How does a small protein grip a surface where acidic side chains sit right beside greasy ones? That is the problem posed by this UspA domain protein from Halobacteriales. The site spans helices and strands, mixing glutamates and arginines with methionine, tyrosine and valine, so a binder has to accommodate both charge and hydrophobic packing.

The target sequence: MYDRVLVPTDGSEGTNEAVTHAIDIAEQYGATLHTLYVVESTRSNETPDDDPLHRVQEAGQKAVDRIVKRAQDAGVTSVEATVTRGVPATEILTYVTEMEIDIAVMATAGRSGESRDLLGSISESVVRESPVPVLLVNVGEAV

The starting binder, a nanobody of 113 residues: QVQLVESGGGLVQPGRSLRLSCAASGYTSRIYRMAWYRQAPGKQRELVASITYRGSTNYADSVKGRFTISRDNGKNTVYLQMNSLKPEDTAVYYCNVNNWFYWGQGTQVTVSS

Co-folded model of the target and the binder:
């Protein structure tokens, strides 16, 4: 059924439940887990030696590396990790098409506080345009 | 840790060809998008061509029909074949992967009579 499972991450704890579900699905189906970190940016002409951007890229790499280790420890034998820059919803949708993802697993905006029923803008955009199933995982209420 | 190394630039006469290459090293995963940009003196850096992991291409209007982008996924290397070069193609050419923030030194292409 699923050969390739995508879980986008922003490195925050808010994505942890989505990561757990994605790992479980990938393990059960013998699928490849893909994790993607999108560094949000509105500029296309940034320099390659800009120190703040280098550190942001390195932080994204560490976030995906942690997910790779979690997946491997849980028995997922094939894991692919990518860090990119762009508009998150656009990059997720491009990745789904270009890497032939079968299902995306995403965290929603939490049900905590003032916006309990509000779907996050990234998740909403991905769901509207996705050519594949999207599993939405509620992130729970912040304490 | 991650490195982009562009090569293949030079000085050529109008109408001639050059082939650029860029090897990306330090990646542990497949690269879903690779691209060439260029920057002429006093101008903003502009996209020249891009290619996805599956081979879909996009070209700037100014280079369509003259330039061809390709990639070798086994080597994480992107190429730009530049035919029928014009003086307007004079620029520093940079490769880019996955729209990362990093830019290498680039390779100079100069087209002059």
């Amino acid at each position: 059924m699923y050969d390739r499972v995508l879980v986008p991450t922003d490195g925050s704890e808010g994505t942890n439940e989505a990561v757990t579900h994605a790992i479980d699905i990938a393990e059960q189906y013998g699928a490849t887990l893909h994790t993607l970190y999108v560094v949000e940016s509105t500029r296309s002409n940034e320099t390659p030696d800009d120190d703040p951007l280098h550190r942001v890229q390195e932080a994204g790499q560490k976030a995906v590396d942690r997910i790779v280790k979690r997946a491997q420890d849980a028995g997922v034998t094939s894991v692919e990790a990518t860090v990119t820059r762009g508009v998150p919803a656009t990059e997720i949708l491009t990745y789904v098409t270009e890497m032939e993802i079968d299902i995306a697993v995403m965290a929603t905006a939490g049900r905590s506080g003032e916006s309990r029923d509000l779907l996050g803008s990234i998740s909403e955009s991905v769901v509207r345009e996705s050519p594949v199933p999207v599993l939405l995982v509620n992130v729970g209420e912040a304490v | 840790q991650v490195q982009l190394v562009e090569s293949g630039g030079g000085l050529v006469q109008p109408g001639r060809s050059l082939r650029l290459s860029c090897a990306a090293s330090g990646y542990t995963s497949r690269i879903y998008r690779m691209a060439w940009y260029r920057q002429a003196p006093g101008k903003q850096r502009e996209l020249v061509a891009s290619i996805t992991y599956r081979g879909s291409t996009n070209y700037a209007d100014s280079v369509k029909g003259r330039f061809t982008i390709s990639r070798d996924n086994g080597k994480n290397t992107v190429y730009l074949q530049m035919n029928s070069l014009k003086p307007e193609d004079t620029a520093v050419y940079y490769c880019n992967v996955n729209n990362w923030f990093y830019w290498g030194q680039g390779t100079q292409v100069t087209v002059s009579s």

Every structure and outcome here is computed, and none has been measured. Numbering runs sequentially along each chain instead of following an antibody scheme. Each candidate is made from the running best and compared with it.

What does R to S at position 30 do? This CDR1 arginine forms a salt bridge with target E80 and rests on target M99, but also lies near the like charge of target R4.

Result: The candidate scores about level with the starting design, which stays the running best. Serine gives up the salt bridge and hydrogen bonds to E80 through its backbone. Relief from the repulsion may offset the loss.

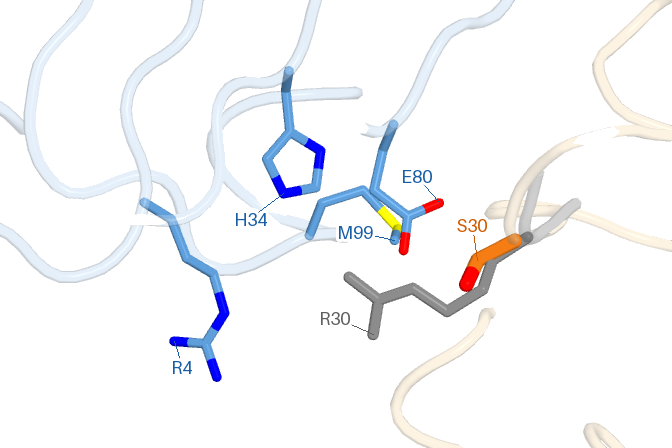
R to S at position 30 beside target R4, E80 and M99, with the old side chain gray, the new one orange and target residues blue. Dashes in these pictures mark polar contacts in a single prediction; the description keeps to bonds found in a majority of the models.

How does Y to Q at position 32 fare? The CDR1 tyrosine lies against target T82, T84, Y95 and M99 and hydrogen bonds to E91.

Result: Glutamine is predicted to impair binding and is not kept. The complex cannot be modelled with confidence, but a polar amide is plausibly a poor partner for the hydrophobic Y95 and M99.

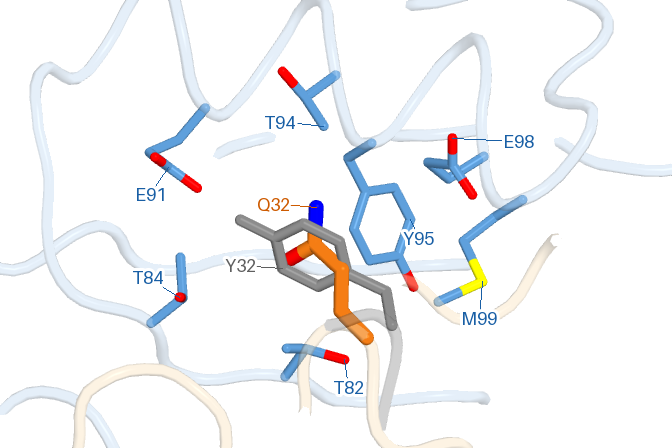
Y to Q at position 32, with target T82, T84, E91, Y95 and M99.

What about S to I at position 29? This CDR1 serine hydrogen bonds to the backbone of target A81, in a strand.

Result: It scores far below the running best, with no reliable placement on the target. Isoleucine has no hydroxyl to offer that backbone, and its branched bulk may crowd the strand.

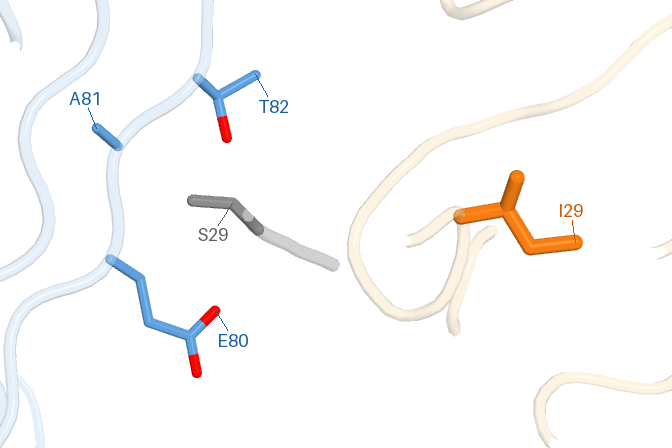
S to I at position 29, laid onto the earlier design's pose near target E80, A81 and T82.

What happens with R to F at position 30 together with N to Y at position 98? The arginine touches target E80 and M99, while the CDR3 asparagine sits on target T84 and makes a backbone hydrogen bond to it.

Result: The pair is predicted to impair binding severely, and the pose becomes uncertain. One or both rings may fit badly, but the blame cannot be divided.

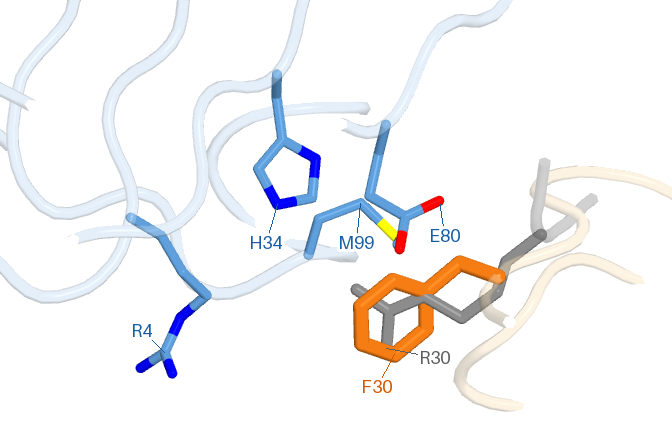
R to F at position 30, with target R4, H34, E80 and M99.

How does N to A at position 99 compare? This CDR3 asparagine leans on target R85 and hydrogen bonds to it through the backbone.

Result: Alanine scores above the starting design, giving a new running best. It still touches R85, without the hydrogen bond, and the pose shifts. Binder W100 now reaches R85, and binder R30 reaches the backbone of target M99 and forms a salt bridge with target E100. The smaller side chain seems to let the nanobody settle differently.

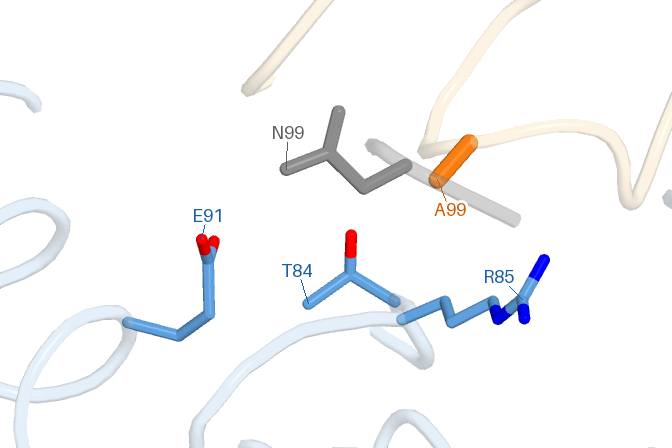
N to A at position 99, near target T84, R85 and E91.

What does R to T at position 30 do in this setting? The arginine now pairs with both target E80 and E100, besides its contacts with M99.

Result: The candidate falls below the running best. Threonine hydrogen bonds to E80 and touches M99, but the salt bridges vanish and the pose moves. Arginine may be worth more now than when serine replaced it, since it also reaches E100.

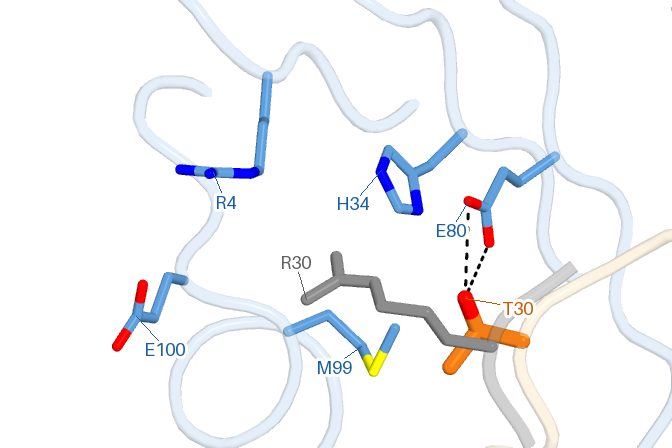
R to T at position 30, with target R4, E80, M99 and E100.

And S to T at position 56? This CDR2 serine only grazes target E98.

Result: Predicted binding is essentially unchanged, so serine stays. Threonine adds a hydrogen bond to E98 while binder Y53 loses its own to that residue, which may make an even trade.

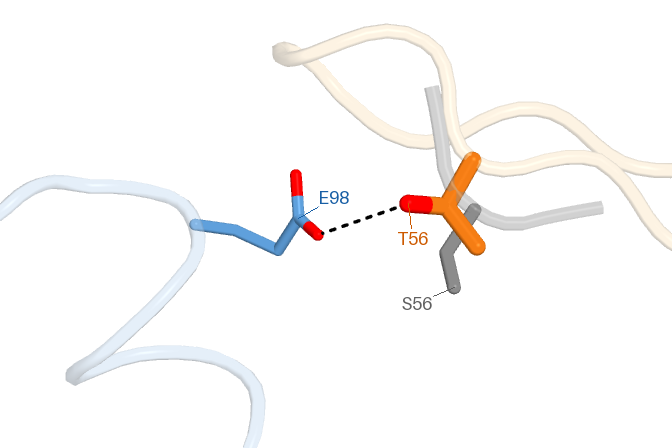
S to T at position 56, beside target E98.

What comes of R to K at position 54 combined with F to V at position 101? The CDR2 arginine contacts target E98 and forms a salt bridge with target E100. The CDR3 phenylalanine rests on target Q57 and V83.

Result: Together they are predicted to improve binding, and both join the running best. Lysine keeps the salt bridge and adds a hydrogen bond to the backbone of target T97. Valine holds on to Q57 but leaves V83. Either substitution, or both, could account for the gain.

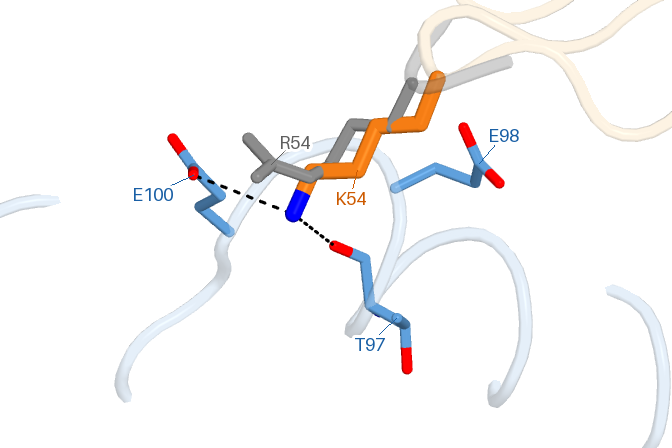
R to K at position 54, with target T97, E98 and E100.

How does R to T at position 30 behave on this background? Here the arginine, still close to target R4, engages target M99 and forms a salt bridge with E100.

Result: Once again threonine scores below the running best. It retains only the packing on M99, and binder K54 loses its bond to target T97. A short, neutral side chain apparently cannot replace the long reach to E100.

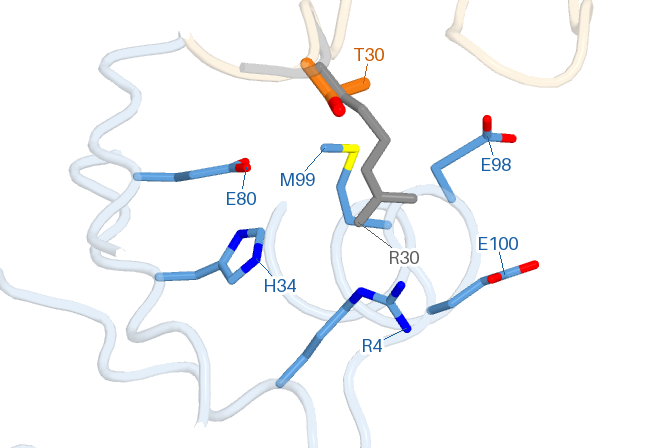
R to T at position 30, among target R4, E80, E98, M99 and E100.

What about K to N at position 54? The lysine bonds to the backbone of target T97, lies along E98 and pairs with E100.

Result: This substitution is predicted to impair binding, so lysine remains. Asparagine preserves the E98 contacts but loses T97 and E100. Length and positive charge, which arginine and lysine share, probably matter at this acidic spot.

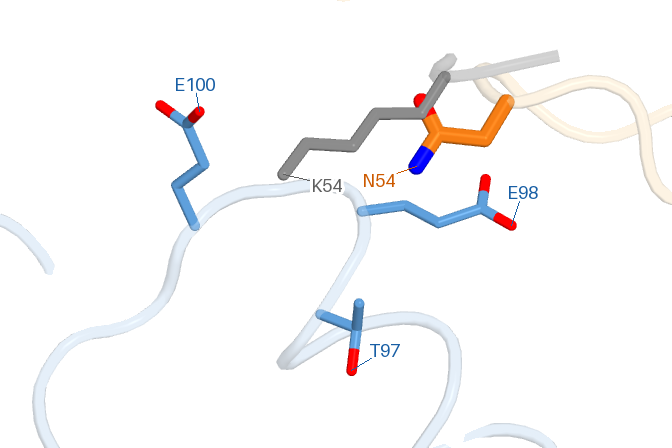
K to N at position 54, with target T97, E98 and E100.

What does Y to L at position 32 bring? By now the tyrosine spreads across target T82, T84, T94, Y95, E98 and M99, with its hydrogen bond to E91.

Result: Leucine scores above the running best and is carried forward. It touches just Y95, E98 and M99, and the pose shifts. Binder S29 regains the backbone of target A81, while binder R30 leaves target E100 for E80. Given how glutamine fared, the likely need here is a hydrophobic side chain that fits, with the E91 hydrogen bond dispensable.

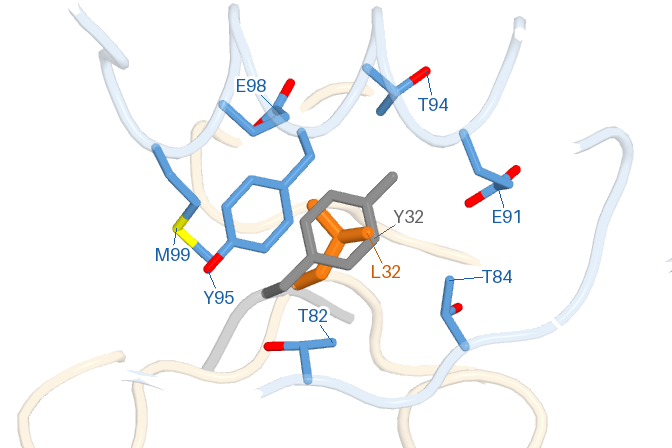
Y to L at position 32, with target T82, T84, E91, Y95, E98 and M99.

How does S to A at position 56 turn out? The serine still makes only glancing contact with target E98.

Result: The two score about the same, and the running best stands. Alanine likewise just brushes E98, suggesting that this position carries little of the interface.

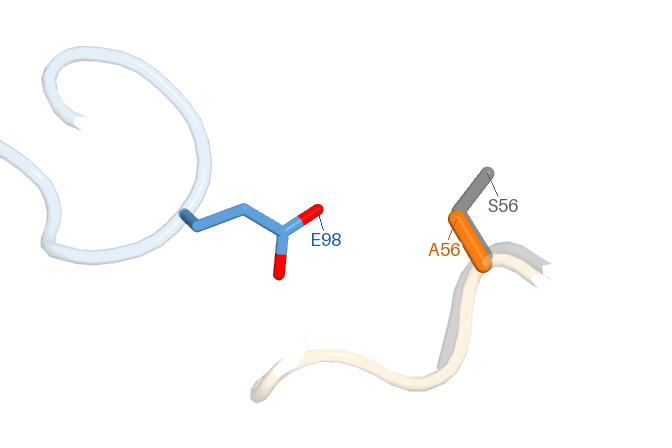
S to A at position 56, next to target E98.

What follows from L to M at position 32? The leucine nestles against target Y95, E98 and M99.

Result: Methionine scores below leucine and is dropped. It keeps Y95 and picks up T84, but loses E98 and M99. Hydrophobicity alone seems insufficient, and the branched leucine may fill this patch better than a flexible chain.

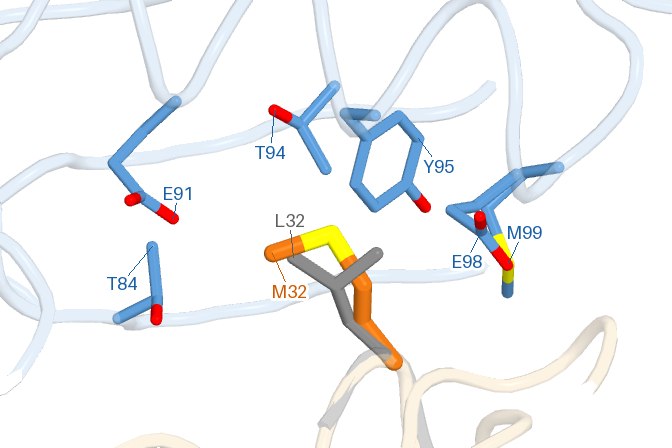
L to M at position 32, with target T84, Y95, E98 and M99.

What about Y to H at position 102? This CDR3 tyrosine lies against target H54 and hydrogen bonds to E58, both in a helix.

Result: The prediction hardly moves, and tyrosine stays. Histidine still rests on H54 and hydrogen bonds to it instead of E58, perhaps an equivalent exchange.

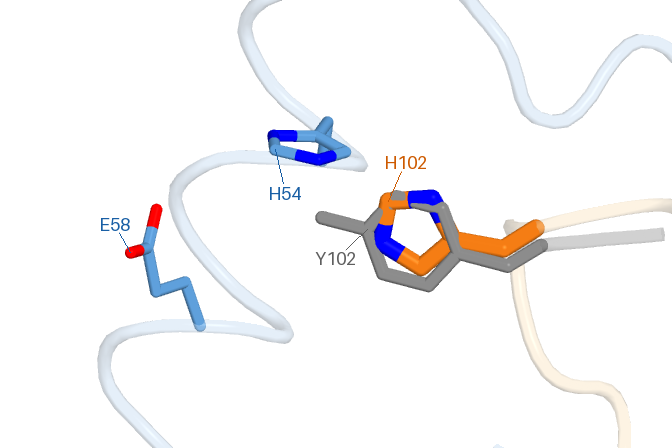
Y to H at position 102, with target H54 and E58.

How do K to Y at position 54 and W to N at position 100 fare together? The lysine contacts target E98 and pairs with target E100, and the CDR3 tryptophan sits on target Q57.

Result: This candidate scores far below the running best and yields no trustworthy pose. It removes both a positive charge and the tryptophan's broad packing surface, and either loss could be responsible.

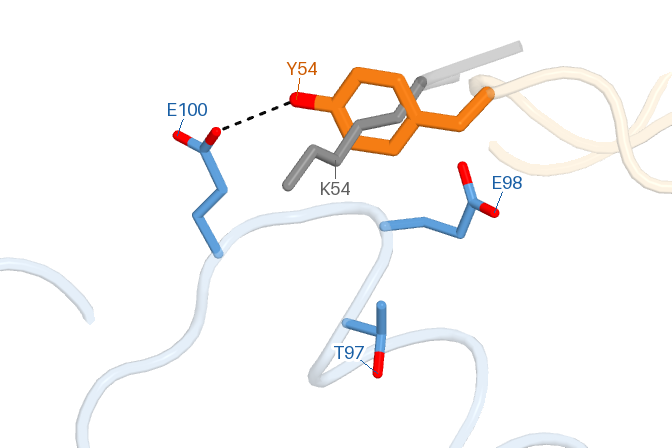
K to Y at position 54, with target T97, E98 and E100.

What does Y to K at position 102 do? The tyrosine's partners are again target H54 and E58.

Result: Predicted binding holds steady, and the running best is retained. Lysine scarcely reaches H54 and makes no salt bridge with E58, while binder W100 gains contact with target V83. The tyrosine's contacts appear to be optional.

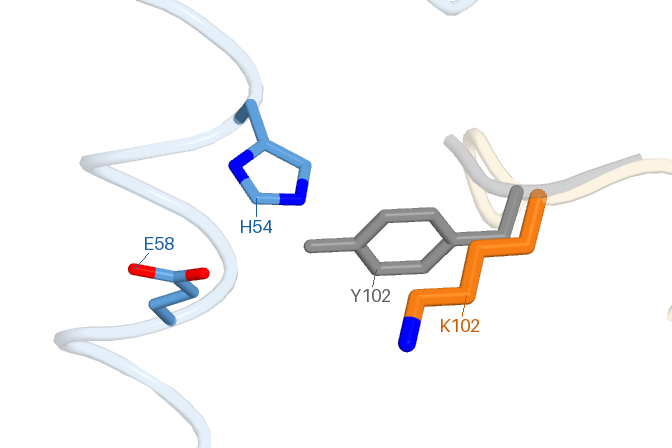
Y to K at position 102, near target H54 and E58.

The overall best design carries Y to L at position 32, R to K at 54, N to A at 99 and F to V at 101. It scores far above the starting design, with a confidently predicted interface.

Its sequence: QVQLVESGGGLVQPGRSLRLSCAASGYTSRILRMAWYRQAPGKQRELVASITYKGSTNYADSVKGRFTISRDNGKNTVYLQMNSLKPEDTAVYYCNVNAWVYWGQGTQVTVSS

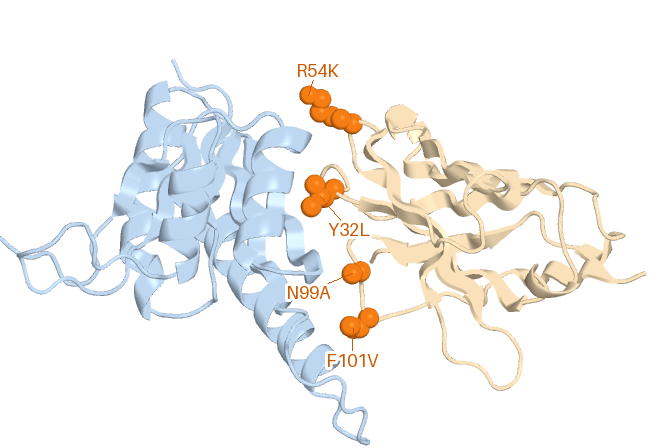
The whole final complex, with the target pale blue, the binder pale orange and the side chains that differ from the start as orange spheres.

So what does this target want? In CDR1, the predictions favor serine at binder position 29 against the backbone of target A81, and leucine at 32 against target Y95, E98 and M99. They also favor long, positive side chains facing the glutamates: arginine at 30, which ends up paired with target E80, and lysine at 54, paired with target E100. Binder R33 pairs with target E91, and binder T52 and Y53 hold target E98, though none of these was varied.

In CDR3, the predictions prefer a small alanine at 99 beside target R85. Binder W100 and V101 cover the helix around target Q57, but neither position was changed alone. Positions 56 and 102 tolerate the alternatives tried.

The predictions argue against isoleucine at 29, glutamine or methionine at 32, threonine at 30 and asparagine at 54. They also strongly disfavor phenylalanine at 30 with tyrosine at 98, and tyrosine at 54 with asparagine at 100. Fit appears to count for more than size, since every retained substitution makes a side chain smaller.